# Fitting a helical minibinder to a subunit of DNA polymerase V

A patch of exposed β-strands poses a mixed chemical problem: its aromatic and aliphatic side chains need covering, while the charged and polar groups on the surrounding loops need either partners or water. Here that surface belongs to the autoproteolytic subunit of translesion error-prone DNA polymerase V from Comamonadaceae, and the candidate partner is a helical minibinder of 69 residues.

Target sequence: MHSVTPIADKPCILTLVPASVHAGFPSPAEDHVGKPLDLNDLLVTHPQATFMLSVAGDSMVEEGIDDRDIIVVNRAIKPRHGHIVVAILDGEFAVKKLYQRAGRVKLLAGNPTYPPIIPGDGQSLVVWGVVTSSITRFAI

Starting binder: QSQRERTRRFIELHDQFLELAERGPDEELREEFRRRLSAAVEALVSHNGEDAEKYLDQMEEVVERMRNQ

The two are predicted to dock like this:
Amino acid sequence: MHSVTPIADKPCILTLVPASVHAGFPSPAEDHVGKPLDLNDLLVTHPQATFMLSVAGDSMVEEGIDDRDIIVVNRAIKPRHGHIVVAILDGEFAVKKLYQRAGRVKLLAGNPTYPPIIPGDGQSLVVWGVVTSSITRFAI
Amino acid sequence: QSQRERTRRFIELHDQFLELAERGPDEELREEFRRRLSAAVEALVSHNGEDAEKYLDQMEEVVERMRNQ
Repeated sequence: MHSVTPIADKPCILTLVPASVHAGFPSPAEDHVGKPLDLNDLLVTHPQATFMLSVAGDSMVEEGIDDRDIIVVNRAIKPRHGHIVVAILDGEFAVKKLYQRAGRVKLLAGNPTYPPIIPGDGQSLVVWGVVTSSITRFAI
Repeated sequence: QSQRERTRRFIELHDQFLELAERGPDEELREEFRRRLSAAVEALVSHNGEDAEKYLDQMEEVVERMRNQ
């Protein structure tokens, strides 16, 4: 299930607490005033070229992208080797890691059960945009 | 048109939109384009060629209106 939603341009200012919490081992609390952070500045550097998509499947779990995540995609960033990208291969949208070295292009999964995708003769590959963030929402 | 041709057209229209959007402040046209773009992506992902072509045509109409501003 995939959809595209443009990023809103209204400020959403939240507090970034300057302490880190440990996932599984408690850390001391810091008595420090947090700094304001505009959520749009955190996630969006090019609002007109930035969109969100829903992710389907588990091919990128080792890169931190889970099924049903919402990814933030920026079309103004030039894709480079090692970027996570939304690519279109023969009309199919996919989220993969871009391998681009020595004139060779591959799409790599972030899950060892999936083989690399190497575009063959006559296949068209377009890197549509660079994934800059993934948002996992938990049940509440 | 094939799915390959539709996605190529989609990318070209989106690139034209981005170039034109830098020039003008007409937010209503930009919002209209984004709505059509979202619908086109849904149709392309689901391989609904008739809907994809319909929404691509609508995207093109908005780009033309932006170009004539």

All structures and effects described here come from computational prediction, and none has been confirmed by experiment. Each mutation is made on the template, meaning the best design so far, and is compared with it. The first template is the starting binder, which cannot be placed on the target with confidence.

## Trial 1: Ser38Tyr

Ser38, on the binder's second helix, has no assignable contacts yet and becomes a much larger tyrosine. Predicted binding is essentially unchanged, and the mutation is set aside. The binder's placement remains uncertain, leaving no contacts to interpret.

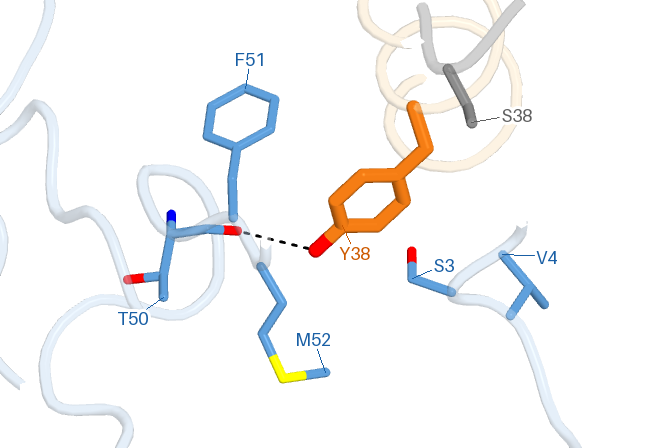
Binder Ser38Tyr, with the old side chain in gray, the new one in orange, and target residues including Thr50, Phe51 and Met52 in blue. Only one of the repeated predictions is pictured each time, with dashes for its possible hydrogen bonds; a bond that most other predictions lack is treated as absent in the text.

## Trial 2: Val45Asp

Further along helix 2, binder Val45, also without known partners, gives way to a charged aspartate. Predicted affinity falls, so valine stays. Losing a hydrophobic side chain may be the cost, but neither design docks reliably enough to tell.

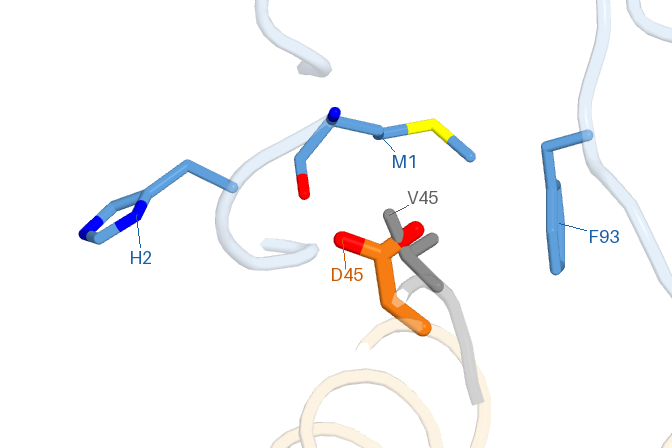
Binder Val45Asp with target Met1, His2 and Phe93.

## Trial 3: His14Ser

On helix 1, binder His14, whose contacts are likewise undefined, shrinks to serine. Predicted binding is greatly improved, and this design becomes the template.

The binder now adopts a well-defined position. Ser14 hydrogen-bonds to target Arg75 through both backbone and side chain, and it rests against target Trp128 and hydrogen-bonds to that too. A small hydroxyl-bearing residue probably fits where an imidazole ring cannot, letting the helix settle against the target.

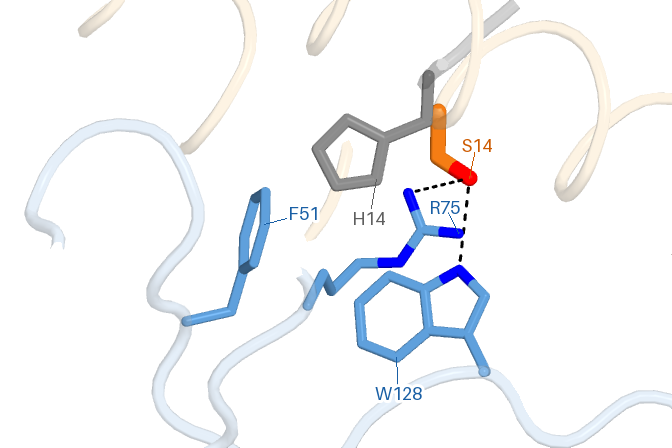
Binder His14Ser with target Phe51, Arg75 and Trp128.

## Trial 4: Asp15Glu

The neighboring binder residue, Asp15, forms a salt bridge with target Arg75, and glutamate extends it by one methylene. The mutation is computed to be unfavorable and is dropped. The salt bridge survives, so the contacts do not explain the loss, although a longer, more flexible chain may cost more to hold in place.

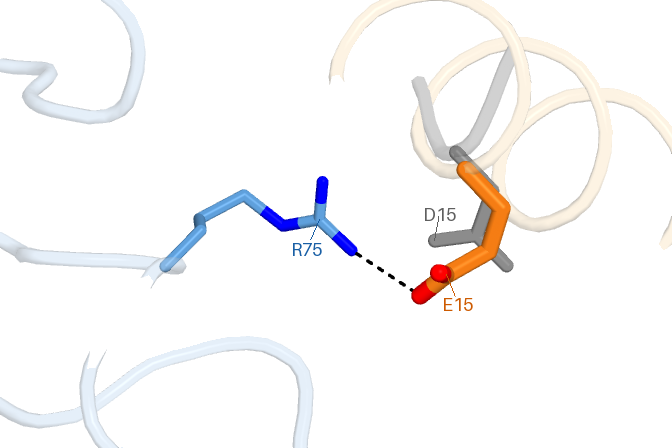
Binder Asp15Glu with target Arg75.

## Trial 5: Arg4Lys

Near the start of helix 1, binder Arg4 lies against target Asp90 in a salt bridge. With lysine in its place, predicted affinity is about the same, and the template keeps arginine. Lysine reproduces both the contact and the ion pair, suggesting that either positive group will serve.

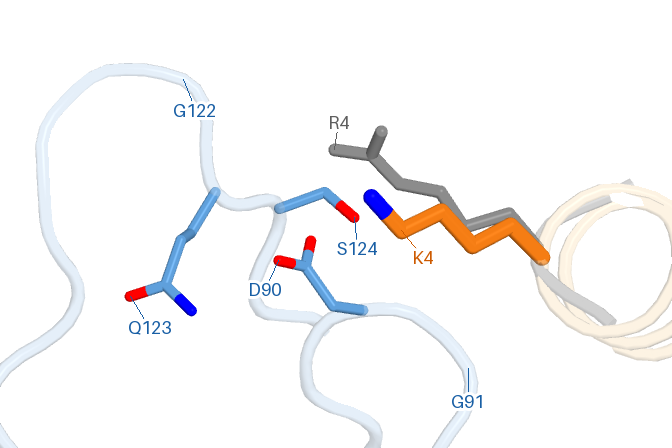
Binder Arg4Lys with target residues including Asp90 and Gly91.

## Trial 6: Ala21Ile

Binder Ala21, toward the other end of helix 1, only grazes target Gln48 and is enlarged to isoleucine. Predicted binding is reduced, so alanine remains.

Isoleucine makes fuller contact with Gln48, and binder Arg34 gains a hydrogen bond to the same target residue. Those gains do not account for the result. Possibly a branched hydrocarbon crowds this polar loop while burying little that is hydrophobic.

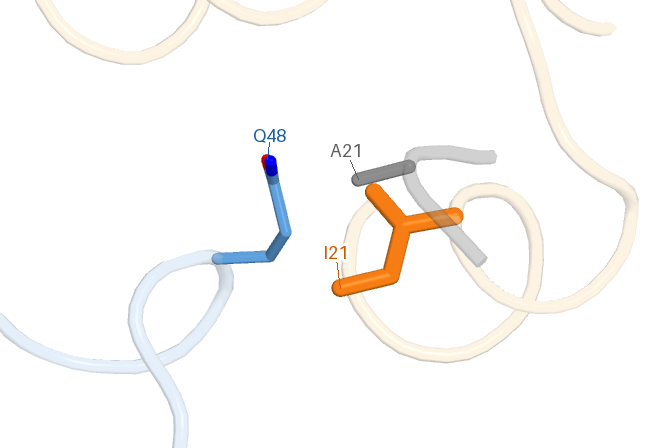
Binder Ala21Ile with target Gln48.

## Trial 7: Arg30His

Binder Arg30 leans on target Gln48 from helix 2 and is replaced by histidine. Predicted affinity hardly moves, and the template stands. The shorter histidine has no lasting contact with the target, which implies that the arginine's contact contributes little.

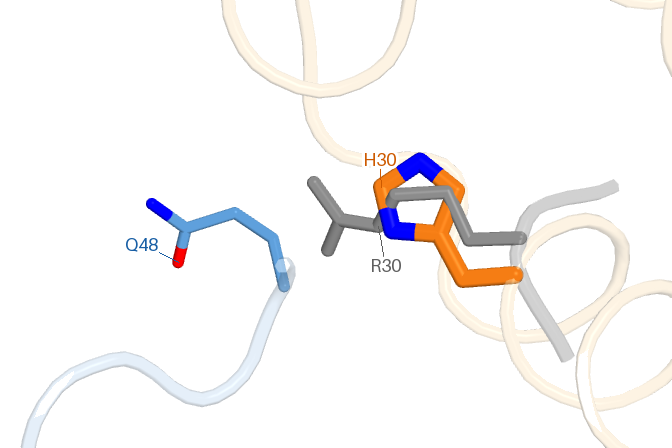
Binder Arg30His with target Gln48.

## Trial 8: Ser14Asp

Binder Ser14, hydrogen-bonded to target Arg75 and Trp128, becomes a negatively charged aspartate. Predicted affinity falls sharply, and serine is retained.

Aspartate touches Arg75 and forms a salt bridge with it, but serine's hydrogen bonds and its Trp128 contact are gone. Elsewhere, binder Phe17 leaves target Phe51, binder Val41 leaves target Leu53, and binder Arg34 loses its hydrogen bond to the backbone of target Pro47. Taken with the histidine result, this suggests a tight spot that suits a small, neutral side chain, where a misfit disturbs both helices.

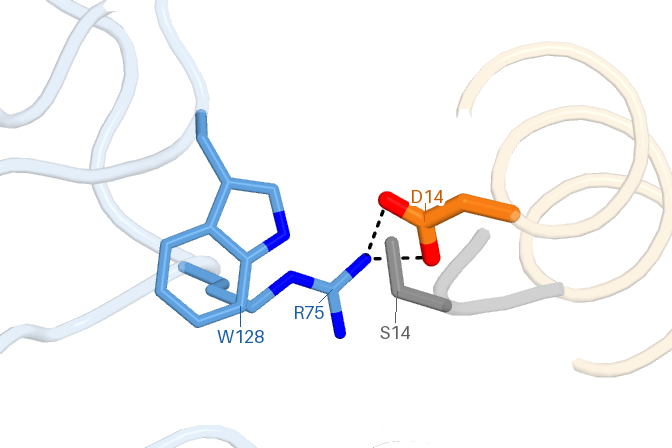
Binder Ser14Asp with target Arg75 and Trp128.

## Trial 9: Phe10Ser

The ring of binder Phe10, on helix 1, sits against target Ile88, Phe93 and Trp128. Exchanging it for serine is computed to be strongly unfavorable, and the mutation is discarded. The binder can no longer be positioned reliably. Phe10 probably acts as an anchor, covering a hydrophobic cluster that serine is too small and polar to bury.

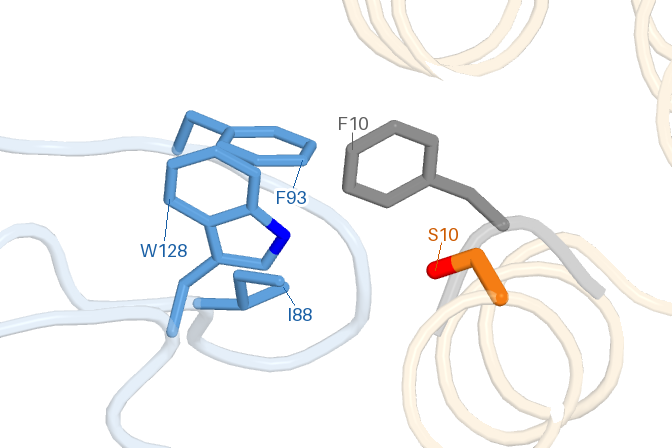
Binder Phe10Ser with target Ile88, Phe93 and Trp128.

## Trial 10: Thr7Ala

One helical turn earlier, binder Thr7 touches target Ile88 and Gly91 and is trimmed to alanine. Predicted binding is effectively unchanged, so threonine stays. Alanine still meets Gly91 but no longer reaches Ile88, perhaps a cheap loss because binder Phe10 and Ile11 also cover that residue.

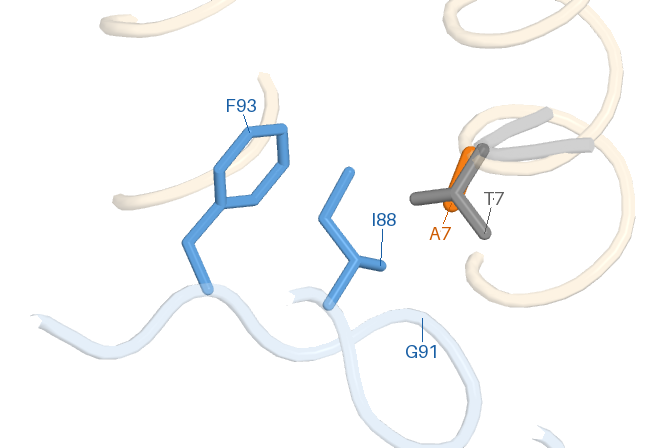
Binder Thr7Ala with target Ile88, Gly91 and Phe93.

## Trial 11: Ile11Leu

Binder Ile11, which fits against target Ile88 and Val126 from helix 1, is swapped for its isomer leucine. Predicted affinity is lower, and the template keeps isoleucine.

Leucine retains those partners and also reaches target Trp128. Meanwhile, binder Ser14 loses its contact with Trp128 and its side-chain hydrogen bonds to that residue and target Arg75. Moving the branch point apparently lets leucine intrude on the arrangement around the serine.

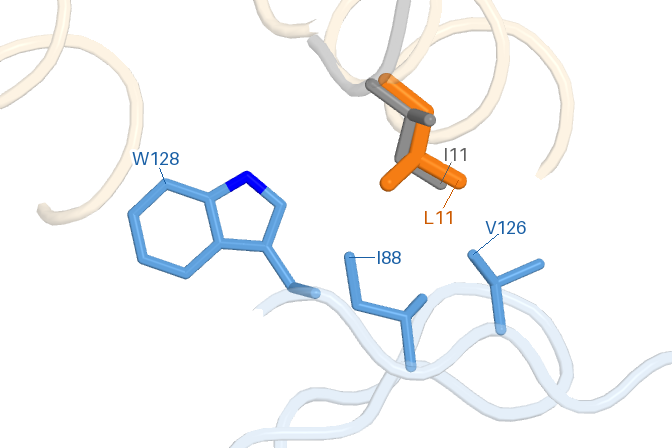
Binder Ile11Leu with target Ile88, Val126 and Trp128.

## Trial 12: Ser38Tyr

In the template carrying His14Ser, binder Ser38 on helix 2 makes no persistent contact with the target. When it becomes tyrosine, predicted affinity rises, and the mutation is carried forward in a new template.

Tyr38 lies across target Phe51 and Leu53 and hydrogen-bonds to the backbone of target Met52. Binder Arg34 gains hydrogen bonds to the backbones of target Gln48 and Thr50, while binder Val41 parts from target Phe93. Tyrosine seems well matched to a strand that offers both hydrophobic side chains and an available backbone group. The same mutation was neutral in trial 1, presumably because it helps only once Ser14 has seated the binder.

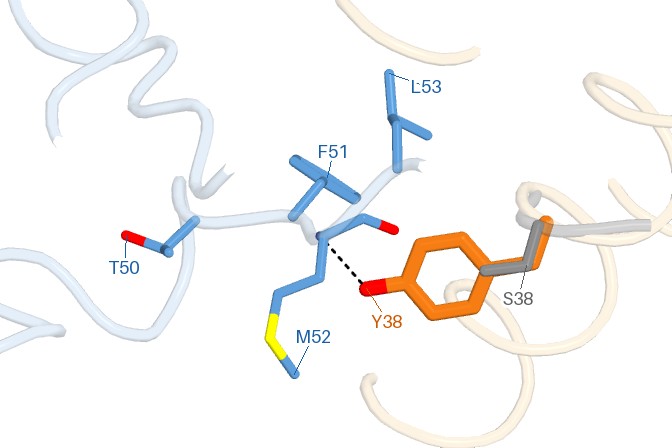
Binder Ser38Tyr with target Thr50, Phe51, Met52 and Leu53.

## Trial 13: Gln1Met

Gln1, in the loop at the binder's N-terminus, has no regular partner on the target and is changed to methionine. Predicted binding stays about level, and the mutation is not kept. Methionine finds no steady partner either, so its hydrophobic chain probably has nothing to bury.

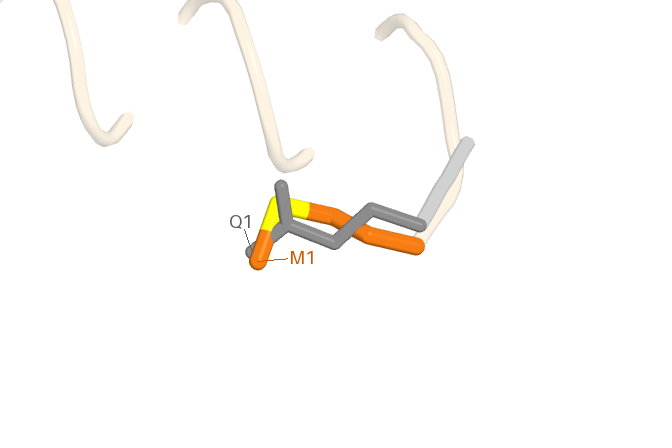
Binder Gln1Met, with no target residue near enough to be drawn.

## Trial 14: Leu37Ser

Binder Leu37, next to the tyrosine on helix 2, presses against target Phe51 and is replaced by serine. Predicted binding is severely reduced, so leucine stays. The complex loses its well-defined arrangement even with Ser14 and Tyr38 present. Hydrophobic cover of Phe51 by this leucine is likely a main support for helix 2.

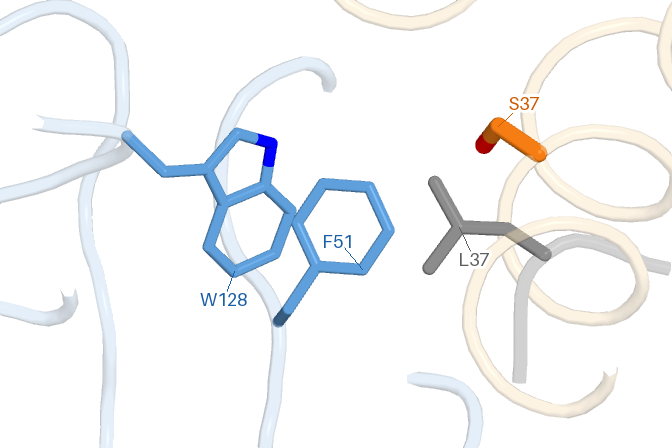
Binder Leu37Ser with target Phe51 and Trp128.

## Trial 15: Glu28Gln

Early in helix 2, binder Glu28 has no sustained contact with the target, and glutamine removes its charge while preserving its shape. The mutation is computed to be roughly neutral, leaving the template as it is. Glutamine does not engage the target either, so this charge appears to matter little.

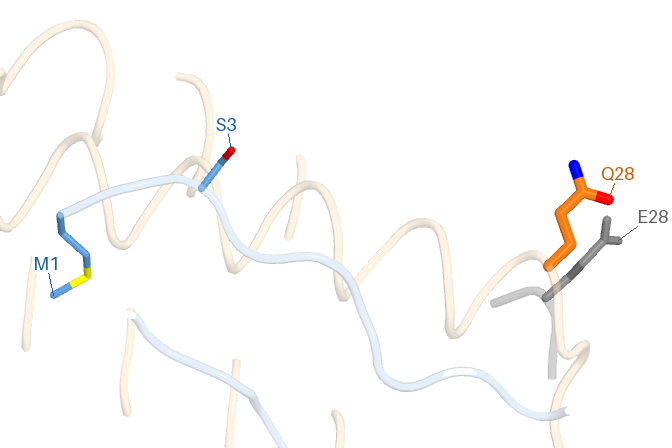
Binder Glu28Gln with target Met1 and Ser3.

## Trial 16: Thr7Ala

Binder Thr7 still touches target Ile88 and Gly91, and alanine now replaces it in the template containing Tyr38. Predicted affinity is much the same, and threonine is kept. As in trial 10, alanine holds Gly91 and gives up Ile88; this time binder Val41 also regains target Phe93. The threonine's extra atoms look dispensable in both backgrounds.

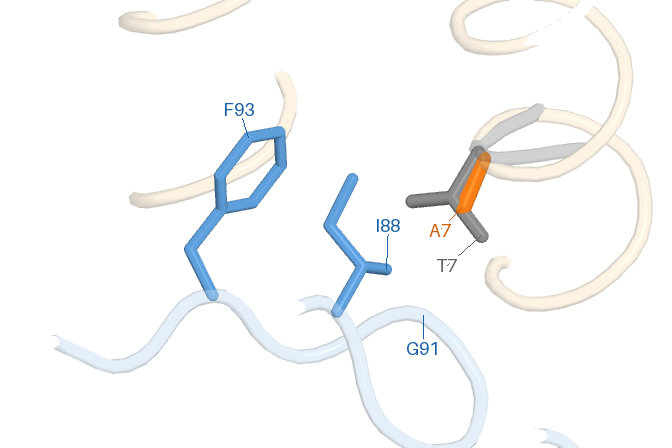
Binder Thr7Ala with target Ile88, Gly91 and Phe93.

## The best design: His14Ser with Ser38Tyr

The best design is the one from trial 12, carrying His14Ser and Ser38Tyr. Its predicted affinity is far higher than that of the starting binder, and its interface is modelled with confidence.

Final binder: QSQRERTRRFIELSDQFLELAERGPDEELREEFRRRLYAAVEALVSHNGEDAEKYLDQMEEVVERMRNQ

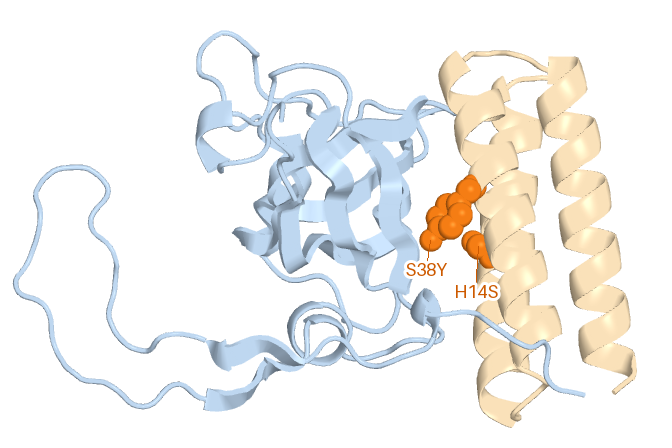
The whole final complex, with the target in pale blue, the binder in pale orange, and the side chains from His14Ser and Ser38Tyr as orange spheres.

## What this target wants from a binder

The predictions favor two helices that cover the hydrophobic strands and meet their edges with polar groups. On helix 1, that means a large hydrophobic residue like Phe10 against target Ile88, Phe93 and Trp128, and a β-branched Ile11 against target Ile88 and Val126. Binder position 14 does best with a small, neutral serine that hydrogen-bonds to target Arg75 and Trp128, and position 15 with a short aspartate paired to the same arginine.

On helix 2, the favored residues are an aliphatic Leu37 on target Phe51 and a Tyr38 that covers target Phe51 and Leu53 while bonding to the strand's backbone. Binder Arg34 adds hydrogen bonds to the target's main chain, and binder Phe17, Leu18, Val41 and Leu44 extend the hydrophobic face, though none of these was mutated. Binder Val45 ends up against target Phe93, consistent with its being preferred over aspartate. Binder positions 1, 4, 7, 28 and 30 tolerate the substitutions tried.

The predictions argue against small polar residues at binder positions 10 and 37, histidine or aspartate at 14, and a bulky isoleucine at 21. They also disfavor even the conservative swaps tried at 11 and 15, which suggests that around target Arg75 and Trp128 a side chain needs a matching shape as well as suitable chemistry.